The surface this nanobody covers on its target, a DUF4176 domain-containing protein from Bombilactobacillus thymidiniphilus, is a patch of short strands and loops bearing aliphatic, aromatic and polar side chains. All structures and effects here come from computer prediction, and none has been confirmed by experiment.

Target: MNDTILPIGSIVTLQQSTAVPVMIINRTPLYYEKDKCLGYVDYSSVLYPEGLDGDGQELYYFNQEDIADILFLGYRDAEELEFENNYDDIKATFKYPKLTIPVADSDTNPEN

Starting nanobody: QVQLVESGGGLVQPGGSLRLSCVASGFTSKPIEENWFRQAPGKEREFVAGVVGSRSRTYYADSVKGRFTVSRDDAKNTVYLQMNSLKPEDTGVYYCKRGHLGLSYSLWGQGTQVTVSS

Predicted structure:
């Protein structure tokens, strides 16, 4: 569905989430584990409407393929449109791999 | 090893109550969301109730609003589903599901049977 990277401020739902919306706050965020950068994903976000909940550390990371619905499309000016048009070229310059971020616990239960 | 274990199911009469528990073990991080689903024989698994974020926002399927309450005890790594005013259509296997970081993965429990019949 979303072939184009979404602007900051967009509000979406995620395919594995039951209608809990998030608001995108960054594109191509780096993901760190114990001060080591493992790679990047398409988005980081906060819960909508809570924002940075708790002690300001609840960021939610995901990729375009993880989006179920777009509820609100963020503001686009000329700078944003240029970023979106060049997104694939921008990604090609990164020295870090693109990740699907695992949950440390995250194997699905097999169900036999 | 990471694991979710549901318990508290059983046989009850219409109008009765049950409290389900989902105990999590082996996890190194807190989940983004913790949900209950149920599956009746011959039907697809359907969402029942969930809790999200550090402030524990709760949400419910329309069919259970006002009758079910989800809650979370982080100290015990446990999520509860209090089911009141049970109806025969609440019959099914109840599963807990834990998600992290909004990604397309999930971990499911093995399920606990709830049967509501007279």
């Amino acid at each position: 569905m979303n072939d184009t990277i979404l602007p900051i401020g967009s509000i979406v739902t995620l395919q594995q989430s039951t209608a809990v919306p998030v608001m995108i706050i960054n594109r191509t965020p780096l993901y760190y584990e114990k001060d080591k950068c493992l790679g990047y994903v398409d988005y980081s976000s906060v819960l909508y409407p809570e924002g940075l909940d708790g002690d300001g550390q609840e960021l939610y990371y995901f990729n375009q393929e993880d989006i179920a619905d777009i509820l609100f499309l963020g503001y686009r000016d000329a700078e944003e449109l240029e970023f979106e048009n060049n997104y694939d070229d921008i990604k090609a310059t990164f020295k870090y791999p693109k990740l699907t971020i695992p949950v440390a616990d995250s194997d699905t239960n097999p169900e036999n | 090893q990471v694991q979710l274990v549901e318990s508290g199911g059983g046989l009850v009469q219409p109008g009765g109550s049950l409290r389900l528990s989902c105990v999590a073990s082996g996890f190194t991080s807190k989940p983004i969301e913790e949900n209950w689903f149920r599956q009746a024989p011959g039907k697809e698994r359907e969402f029942v109730a969930g809790v999200v974020g550090s402030r524990s926002r709760t949400y419910y399927a329309d069919s259970v609003k006002g009758r079910f309450t989800v809650s979370r005890d982080d100290a015990k790594n446990t999520v509860y589903l209090q089911m009141n005013s049970l109806k025969p259509e609440d019959t099914g296997v109840y599963y807990c599901k834990r998600g992290h970081l909004g990604l397309s993965y999930s971990l499911w429990g093995q399920g606990t049977q709830v049967t509501v019949s007279s």

Numbering is sequential along each chain, and every change is to the binder. Each mutant is made from, and compared with, the best so far, called the working design. At first this is the starting nanobody, which cannot be placed reliably on the target.

Arg55 to Leu in CDR2, with Lys97 to Leu in CDR3, yields a binder predicted to grip the target less firmly than the working design. Both changes trade a positive charge for a hydrophobic side chain. With neither version reliably placed, contacts cannot explain the loss.

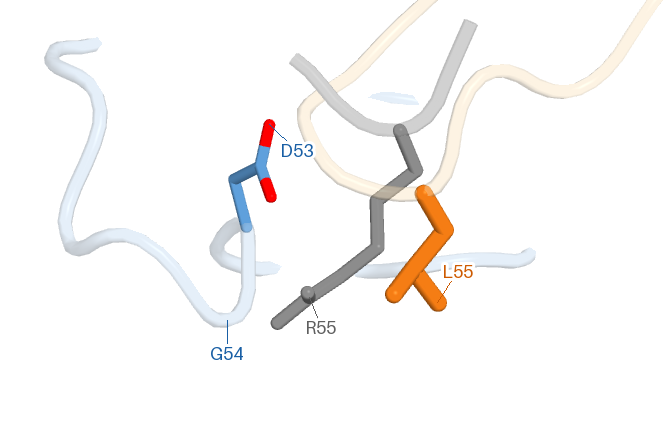
Arg55 to Leu near target Asp53 and Gly54, with the old side chain gray, the new one orange and target residues blue. Dashes in these pictures mark polar contacts in a single prediction; the text goes by what most predictions agree on, which may be fewer bonds.

What Thr28 to Tyr, Arg57 to Leu and Leu101 to Tyr produce is weaker predicted binding. Aromatic rings enter CDR1 and CDR3 and a charge leaves CDR2, but the placement stays too uncertain to say which matters.

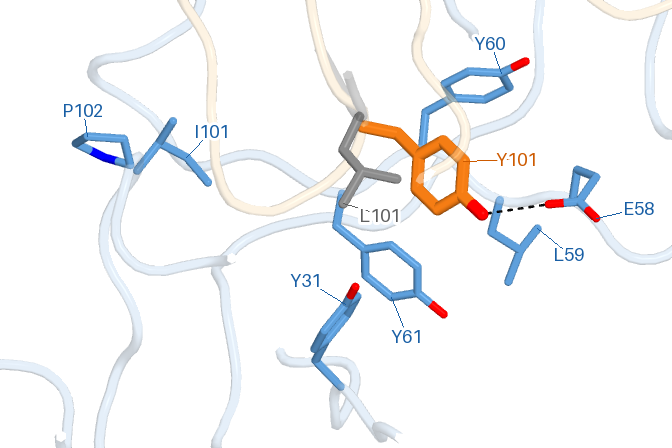
Leu101 to Tyr, with target Tyr31, Leu59, Tyr60 and Tyr61.

For Glu33 to Ser in CDR1 with His100 to Leu in CDR3, predicted binding deteriorates. Again there is no dependable interface to interpret, and the starting nanobody remains the working design.

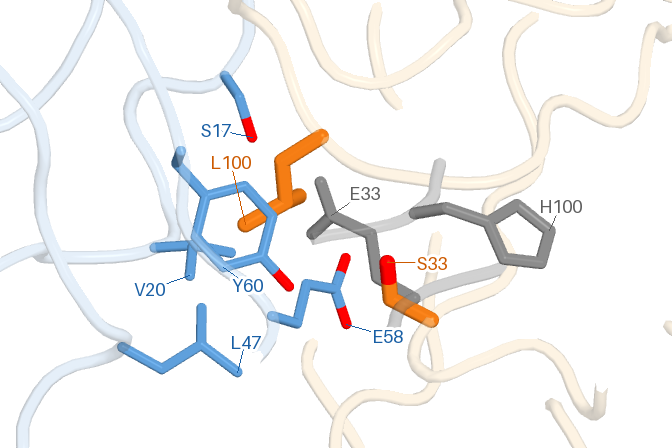
Glu33 to Ser and His100 to Leu, with target Ser17, Val20 and Tyr60 and the old binder overlaid on the new pose.

Ile32 to Met in CDR1, with Ser106 to Ile in CDR3, yields a binder expected to grip more firmly. A credible arrangement emerges, in which Met32 rests against target Tyr60 and Ile106 grazes target Pro102, Val103 and Ala104. Flexible methionine can mould itself to an aromatic ring, though either change could be responsible. This mutant becomes the working design.

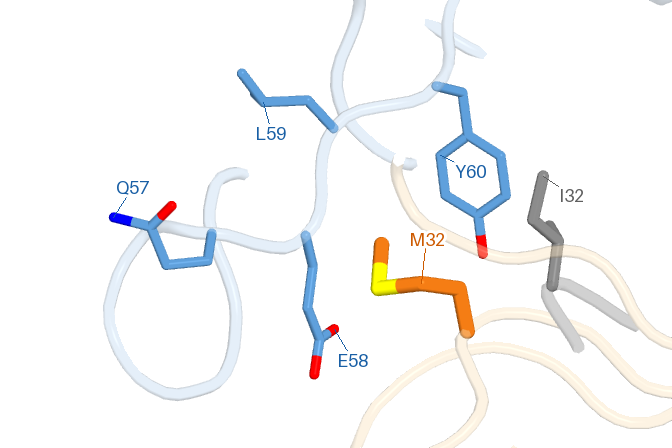
Ile32 to Met, with target Glu58, Leu59 and Tyr60.

Met32 to Ser and Ile106 to Ala together leave predicted binding essentially unaltered. The binder shifts, with Ser32 still against target Tyr60 and Ala106 settling onto target Ala104. Bulk at these positions appears dispensable at this stage, perhaps because the binder can reposition. The working design stays.

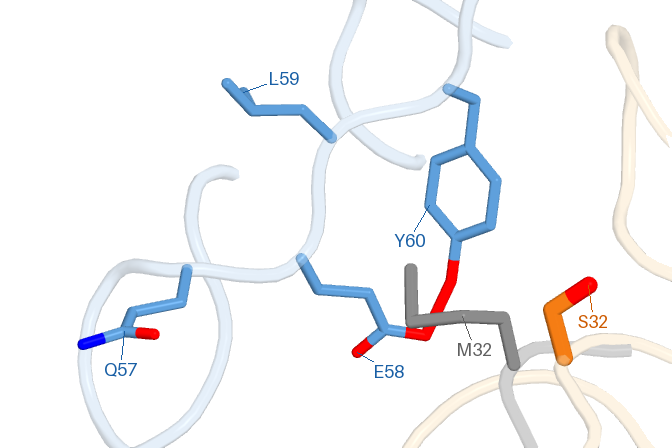
Met32 to Ser, with target Glu58, Leu59 and Tyr60.

With Val52 to Thr and Ser54 to Gly in CDR2, plus Tyr105 to Asn in CDR3, modelled binding deteriorates. In the working design, Val52 lies against target Val20 and Leu47, the backbone of Ser54 hydrogen-bonds to target Glu58, and Tyr105 has no consistent partner. The mutant cannot be placed reliably. Threonine brings a hydroxyl to a hydrophobic contact and glycine may loosen the loop, so either could contribute.

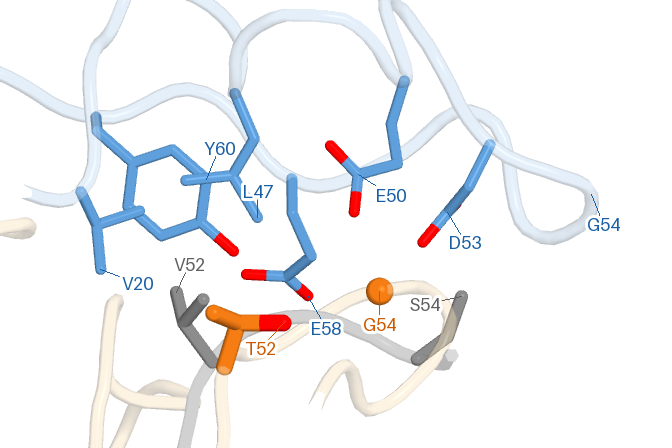
Val52 to Thr and Ser54 to Gly, with target Val20, Leu47 and Glu58.

Val52 to Glu with Leu101 to Met yields a binder predicted to grip far less firmly. Its position on the target becomes uncertain. Leu101 only brushes target Leu59 and Tyr61 beforehand, so the likelier cause is the charge at position 52, which would be costly to bury against target Val20 and Leu47.

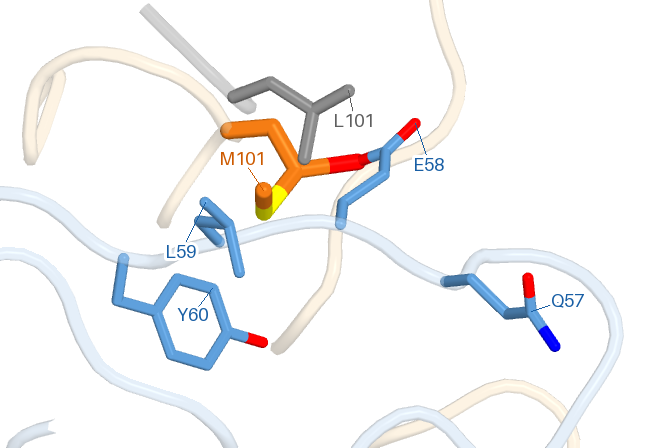
Leu101 to Met, with target Glu58, Leu59 and Tyr60.

What Met32 to Gly and Gly102 to Trp produce is about the same predicted binding. The binder moves, Gly32 keeps only a faint contact with target Tyr60, and binder Leu103 leaves target Leu99. Where Gly102 skims target Tyr31, the much larger tryptophan finds no lasting partner. The mutant is not kept.

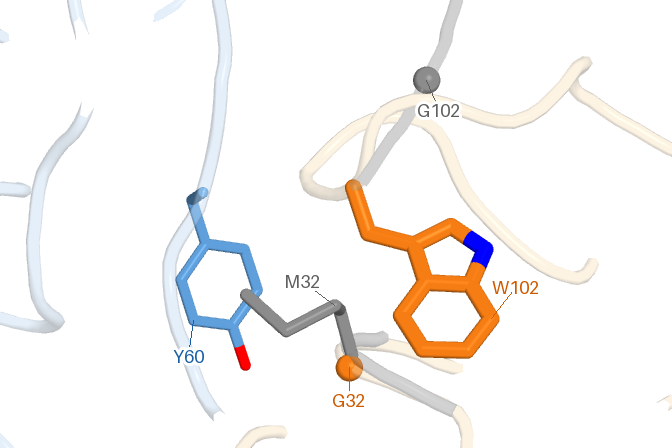
Gly102 to Trp and Met32 to Gly, with target Tyr60 and the old binder overlaid on the new pose.

For Tyr59 to Arg in CDR2 with His100 to Arg in CDR3, predicted binding improves. Tyr59 simply leans on target Val20; Arg59 keeps that contact, lies along target Thr18 and hydrogen-bonds to its side chain and backbone. Where His100 has no regular partner, Arg100 forms a salt bridge with target Asp66 and a hydrogen bond to the backbone of target Gln15. Binder Glu33 also reaches target Val20. Arginine's long stem and hydrogen-donating tip plausibly suit this mix of carbon and oxygen atoms. Both changes enter the working design.

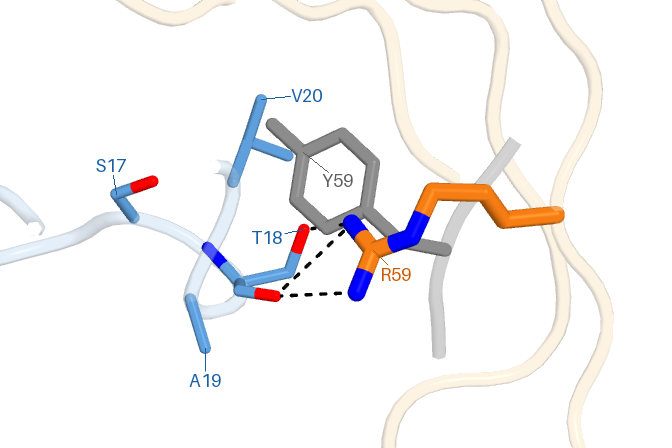
Tyr59 to Arg, with target Ser17, Thr18 and Val20.

Lys97 to Arg with Ile106 to Tyr yields a binder expected to grip about as firmly. Arg97 preserves the lysine's hydrogen bond to the backbone of target Gln16, and Tyr106 rests on that glutamine as Ile106 now does. Binder Ser104 gains hydrogen bonds to the backbone of target Tyr61, and binder Trp108 one to target Asn109, without net benefit. The working design stays.

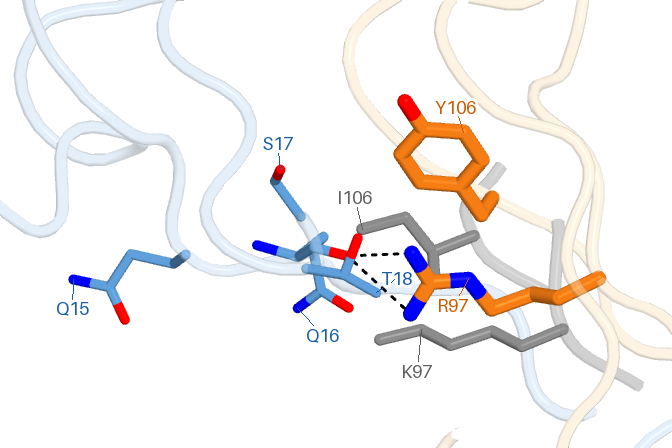
Ile106 to Tyr and Lys97 to Arg, with target Gln15, Gln16 and Ser17.

Arg57 to His in CDR2 and Leu107 to Tyr in CDR3 produce much weaker predicted binding. In the working design, Arg57 pairs with target Glu50 and hydrogen-bonds to the backbone of target Tyr48, while Leu107 contacts target Asn109 and Pro110. The mutant has no dependable placement. Histidine, shorter and mostly neutral, is probably a poor substitute in the salt bridge, though the tyrosine may also interfere.

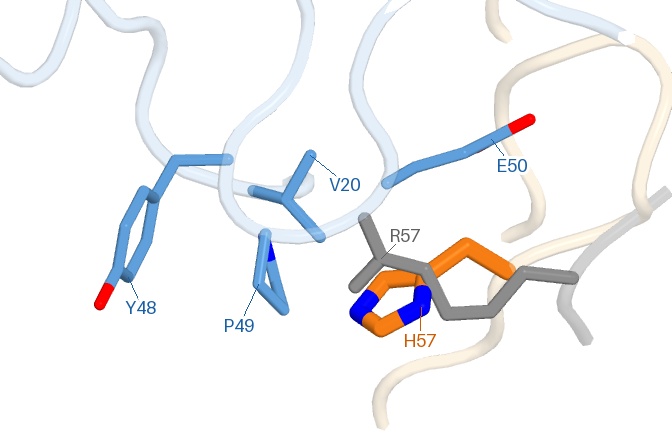
Arg57 to His, with target Tyr48, Pro49 and Glu50.

With Gly53 to Lys, Ser54 to Phe and Ile106 to Val, computed binding deteriorates sharply. The interface becomes unreliable. Gly53 normally sits just within reach of target Leu47, Glu58 and Tyr60, and Ser54 hydrogen-bonds to target Asp53 and Glu58. Large side chains may crowd this turn of CDR2, which seems a likelier cause than trimming Ile106 beside target Gln16.

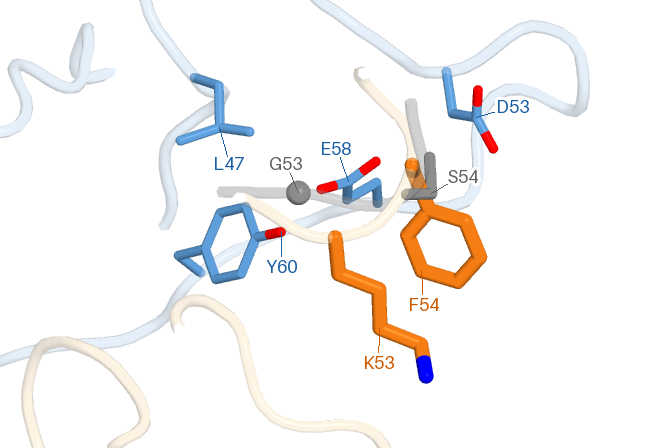
Ser54 to Phe and Gly53 to Lys, overlaid on the earlier pose, with target Leu47, Asp53, Glu58 and Tyr60.

Val52 to Gly, Arg57 to Lys and Leu101 to Ile yield a binder predicted to grip far less firmly. No trustworthy placement survives. Glycine removes the side chain facing target Val20 and Leu47, and lysine, although still positive, may not span target Glu50 and the Tyr48 backbone as arginine does. Leu101 has no stable contact to lose.

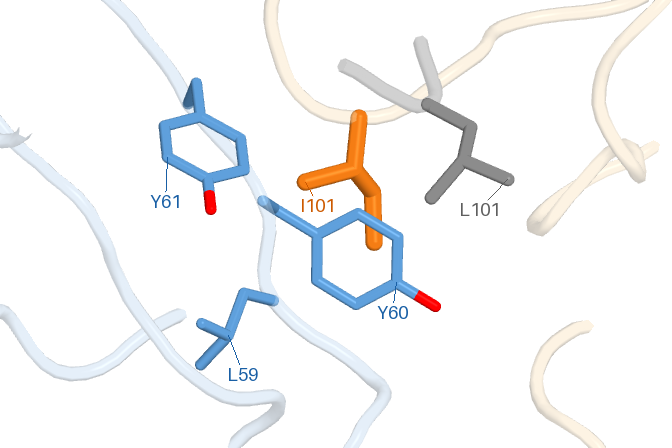
Leu101 to Ile, overlaid on the earlier pose, with target Leu59, Tyr60 and Tyr61.

What Arg59 to His and Ile106 to Lys produce is much weaker predicted binding. His59 still meets target Val20 but lacks the arginine's hydrogen bonds to target Thr18. Lys106 lies by target Pro102 and Asp105 instead of Gln16. As the binder shifts, its Glu33 also lets go of target Thr18 and its Met32 leaves target Leu47. New contacts nearby evidently fail to compensate for the lost hold on the Thr18 loop.

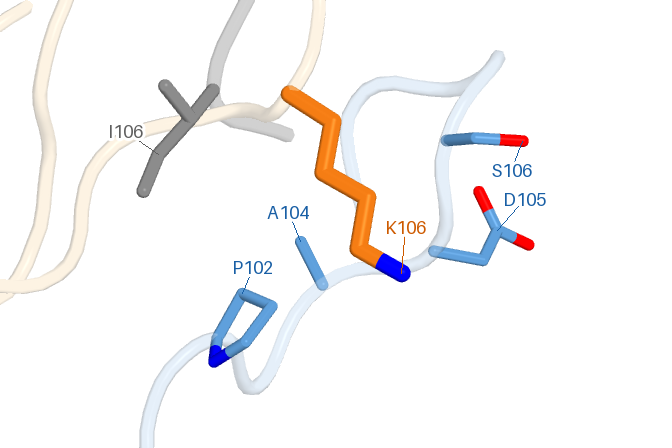
Ile106 to Lys, with target Pro102, Ala104 and Asp105 and the old binder overlaid on the new pose.

For Arg59 to Tyr with Arg100 to Leu, predicted binding deteriorates. Tyr59 keeps only the contact with target Val20, which binder Glu33 loses. Leu100 touches target Ile101 in place of the arginine's bonds to target Asp66 and Gln15. This supports the value of the arginine pair without separating their shares.

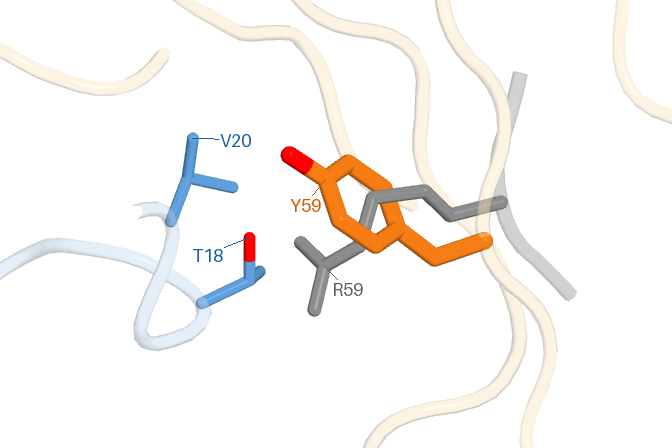
Arg59 to Tyr, with target Thr18 and Val20.

Met32 to Ile with Ile106 to Ser, restoring the starting residues, yields a binder expected to grip far less firmly. Met32 by now nestles among target Val20, Leu47 and Tyr60; in a shifted pose, Ile32 exchanges Val20 for target Glu58. Ser106 hardly reaches target Asp107, the contact with target Gln16 is gone, and binder Ser54 loses its bonds to Glu58. Since serine and glycine were tolerated at position 32 earlier, isoleucine's branched shape may matter more than size, but position 106 could equally be responsible.

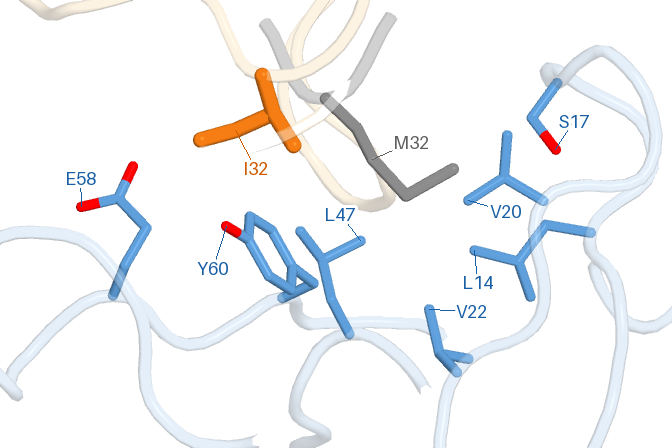
Met32 to Ile, with target Val20, Leu47, Glu58 and Tyr60.

Lys30 to Ser in CDR1, with Gly99 to Ser and Leu101 to Pro in CDR3, produces tighter predicted binding. None of the old residues has a consistent partner. Now Ser30 grazes target Glu58, Ser99 grazes target Gln16, and Pro101 sits against target Leu14. Binder Arg100 gains a salt bridge with Glu58 and a hydrogen bond to the backbone of target Leu59, while binder Ser54 releases Glu58. Adding proline and removing glycine may stiffen CDR3 in a useful shape. All three changes join the working design.

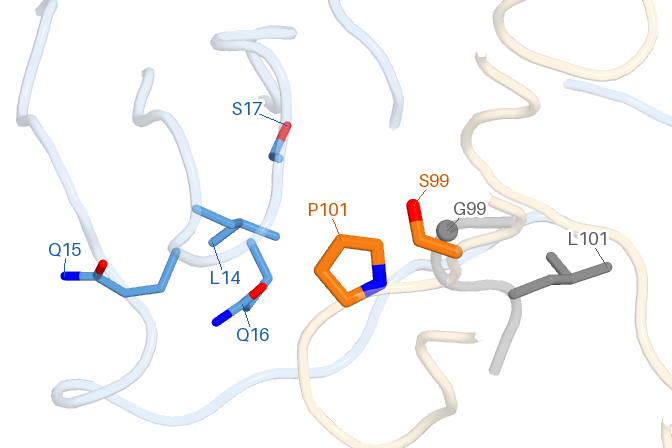
Leu101 to Pro and Gly99 to Ser, with target Leu14, Gln15 and Gln16 and the old binder overlaid on the new pose.

With Glu34 to Asp in CDR1 and Leu103 to Ile in CDR3, predicted binding improves. Neither acid at position 34 holds a steady contact. Ile103, like the leucine, fits among target Tyr31, Val41 and Tyr61 and keeps a backbone-to-backbone hydrogen bond with Tyr61, but it touches target Ile101 instead of Leu99. Isoleucine's preference for an extended backbone may help, though the similar contacts leave the cause open. Both changes are kept.

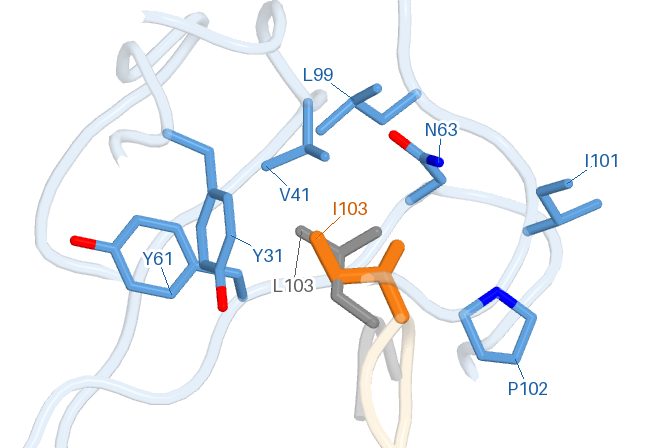
Leu103 to Ile, with target Tyr31, Val41, Tyr61, Leu99 and Ile101.

That mutant is the best design overall, predicted to bind far better than the start, with moderate confidence in its interface.

Final nanobody: QVQLVESGGGLVQPGGSLRLSCVASGFTSSPMEDNWFRQAPGKEREFVAGVVGSRSRTRYADSVKGRFTVSRDDAKNTVYLQMNSLKPEDTGVYYCKRSRPGISYILWGQGTQVTVSS

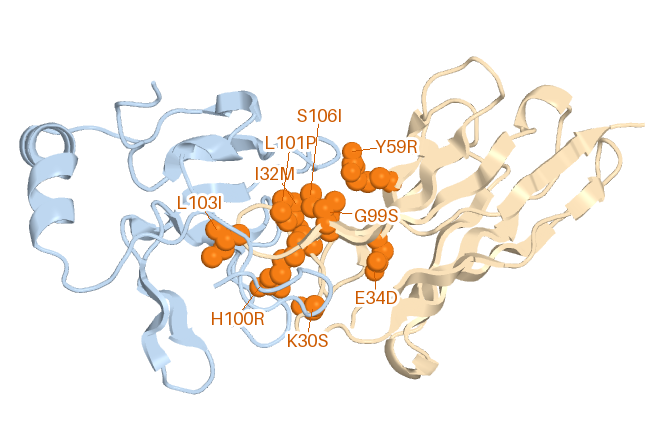
The final complex, with the target pale blue, the binder pale orange and side chains that differ from the start as orange spheres.

Against this target, the predictions favor hydrophobic contacts bordered by long hydrogen-bond donors. Binder Met32 and Val52 cover target Val20 and Leu47, Pro101 meets target Leu14, and Ile103 fits beside target Tyr31, Val41 and Tyr61. Arginine is favored at binder position 57 for target Glu50, at 59 for target Thr18, and at 100 for target Glu58. The target loop from Gln16 to Thr18 is also held by hydrogen bonds from binder Glu33 and Lys97, and by nonpolar contact from Ile106 and framework Phe37 and Phe47. Binder Ser30 ends up hydrogen-bonded to target Glu58.

The predictions disfavor a polar, charged or absent side chain at binder position 52, bulk at 53 and 54, replacing those arginines, and returning to Ile32 with Ser106. Every mutant carries several changes, so each single-position preference remains an inference.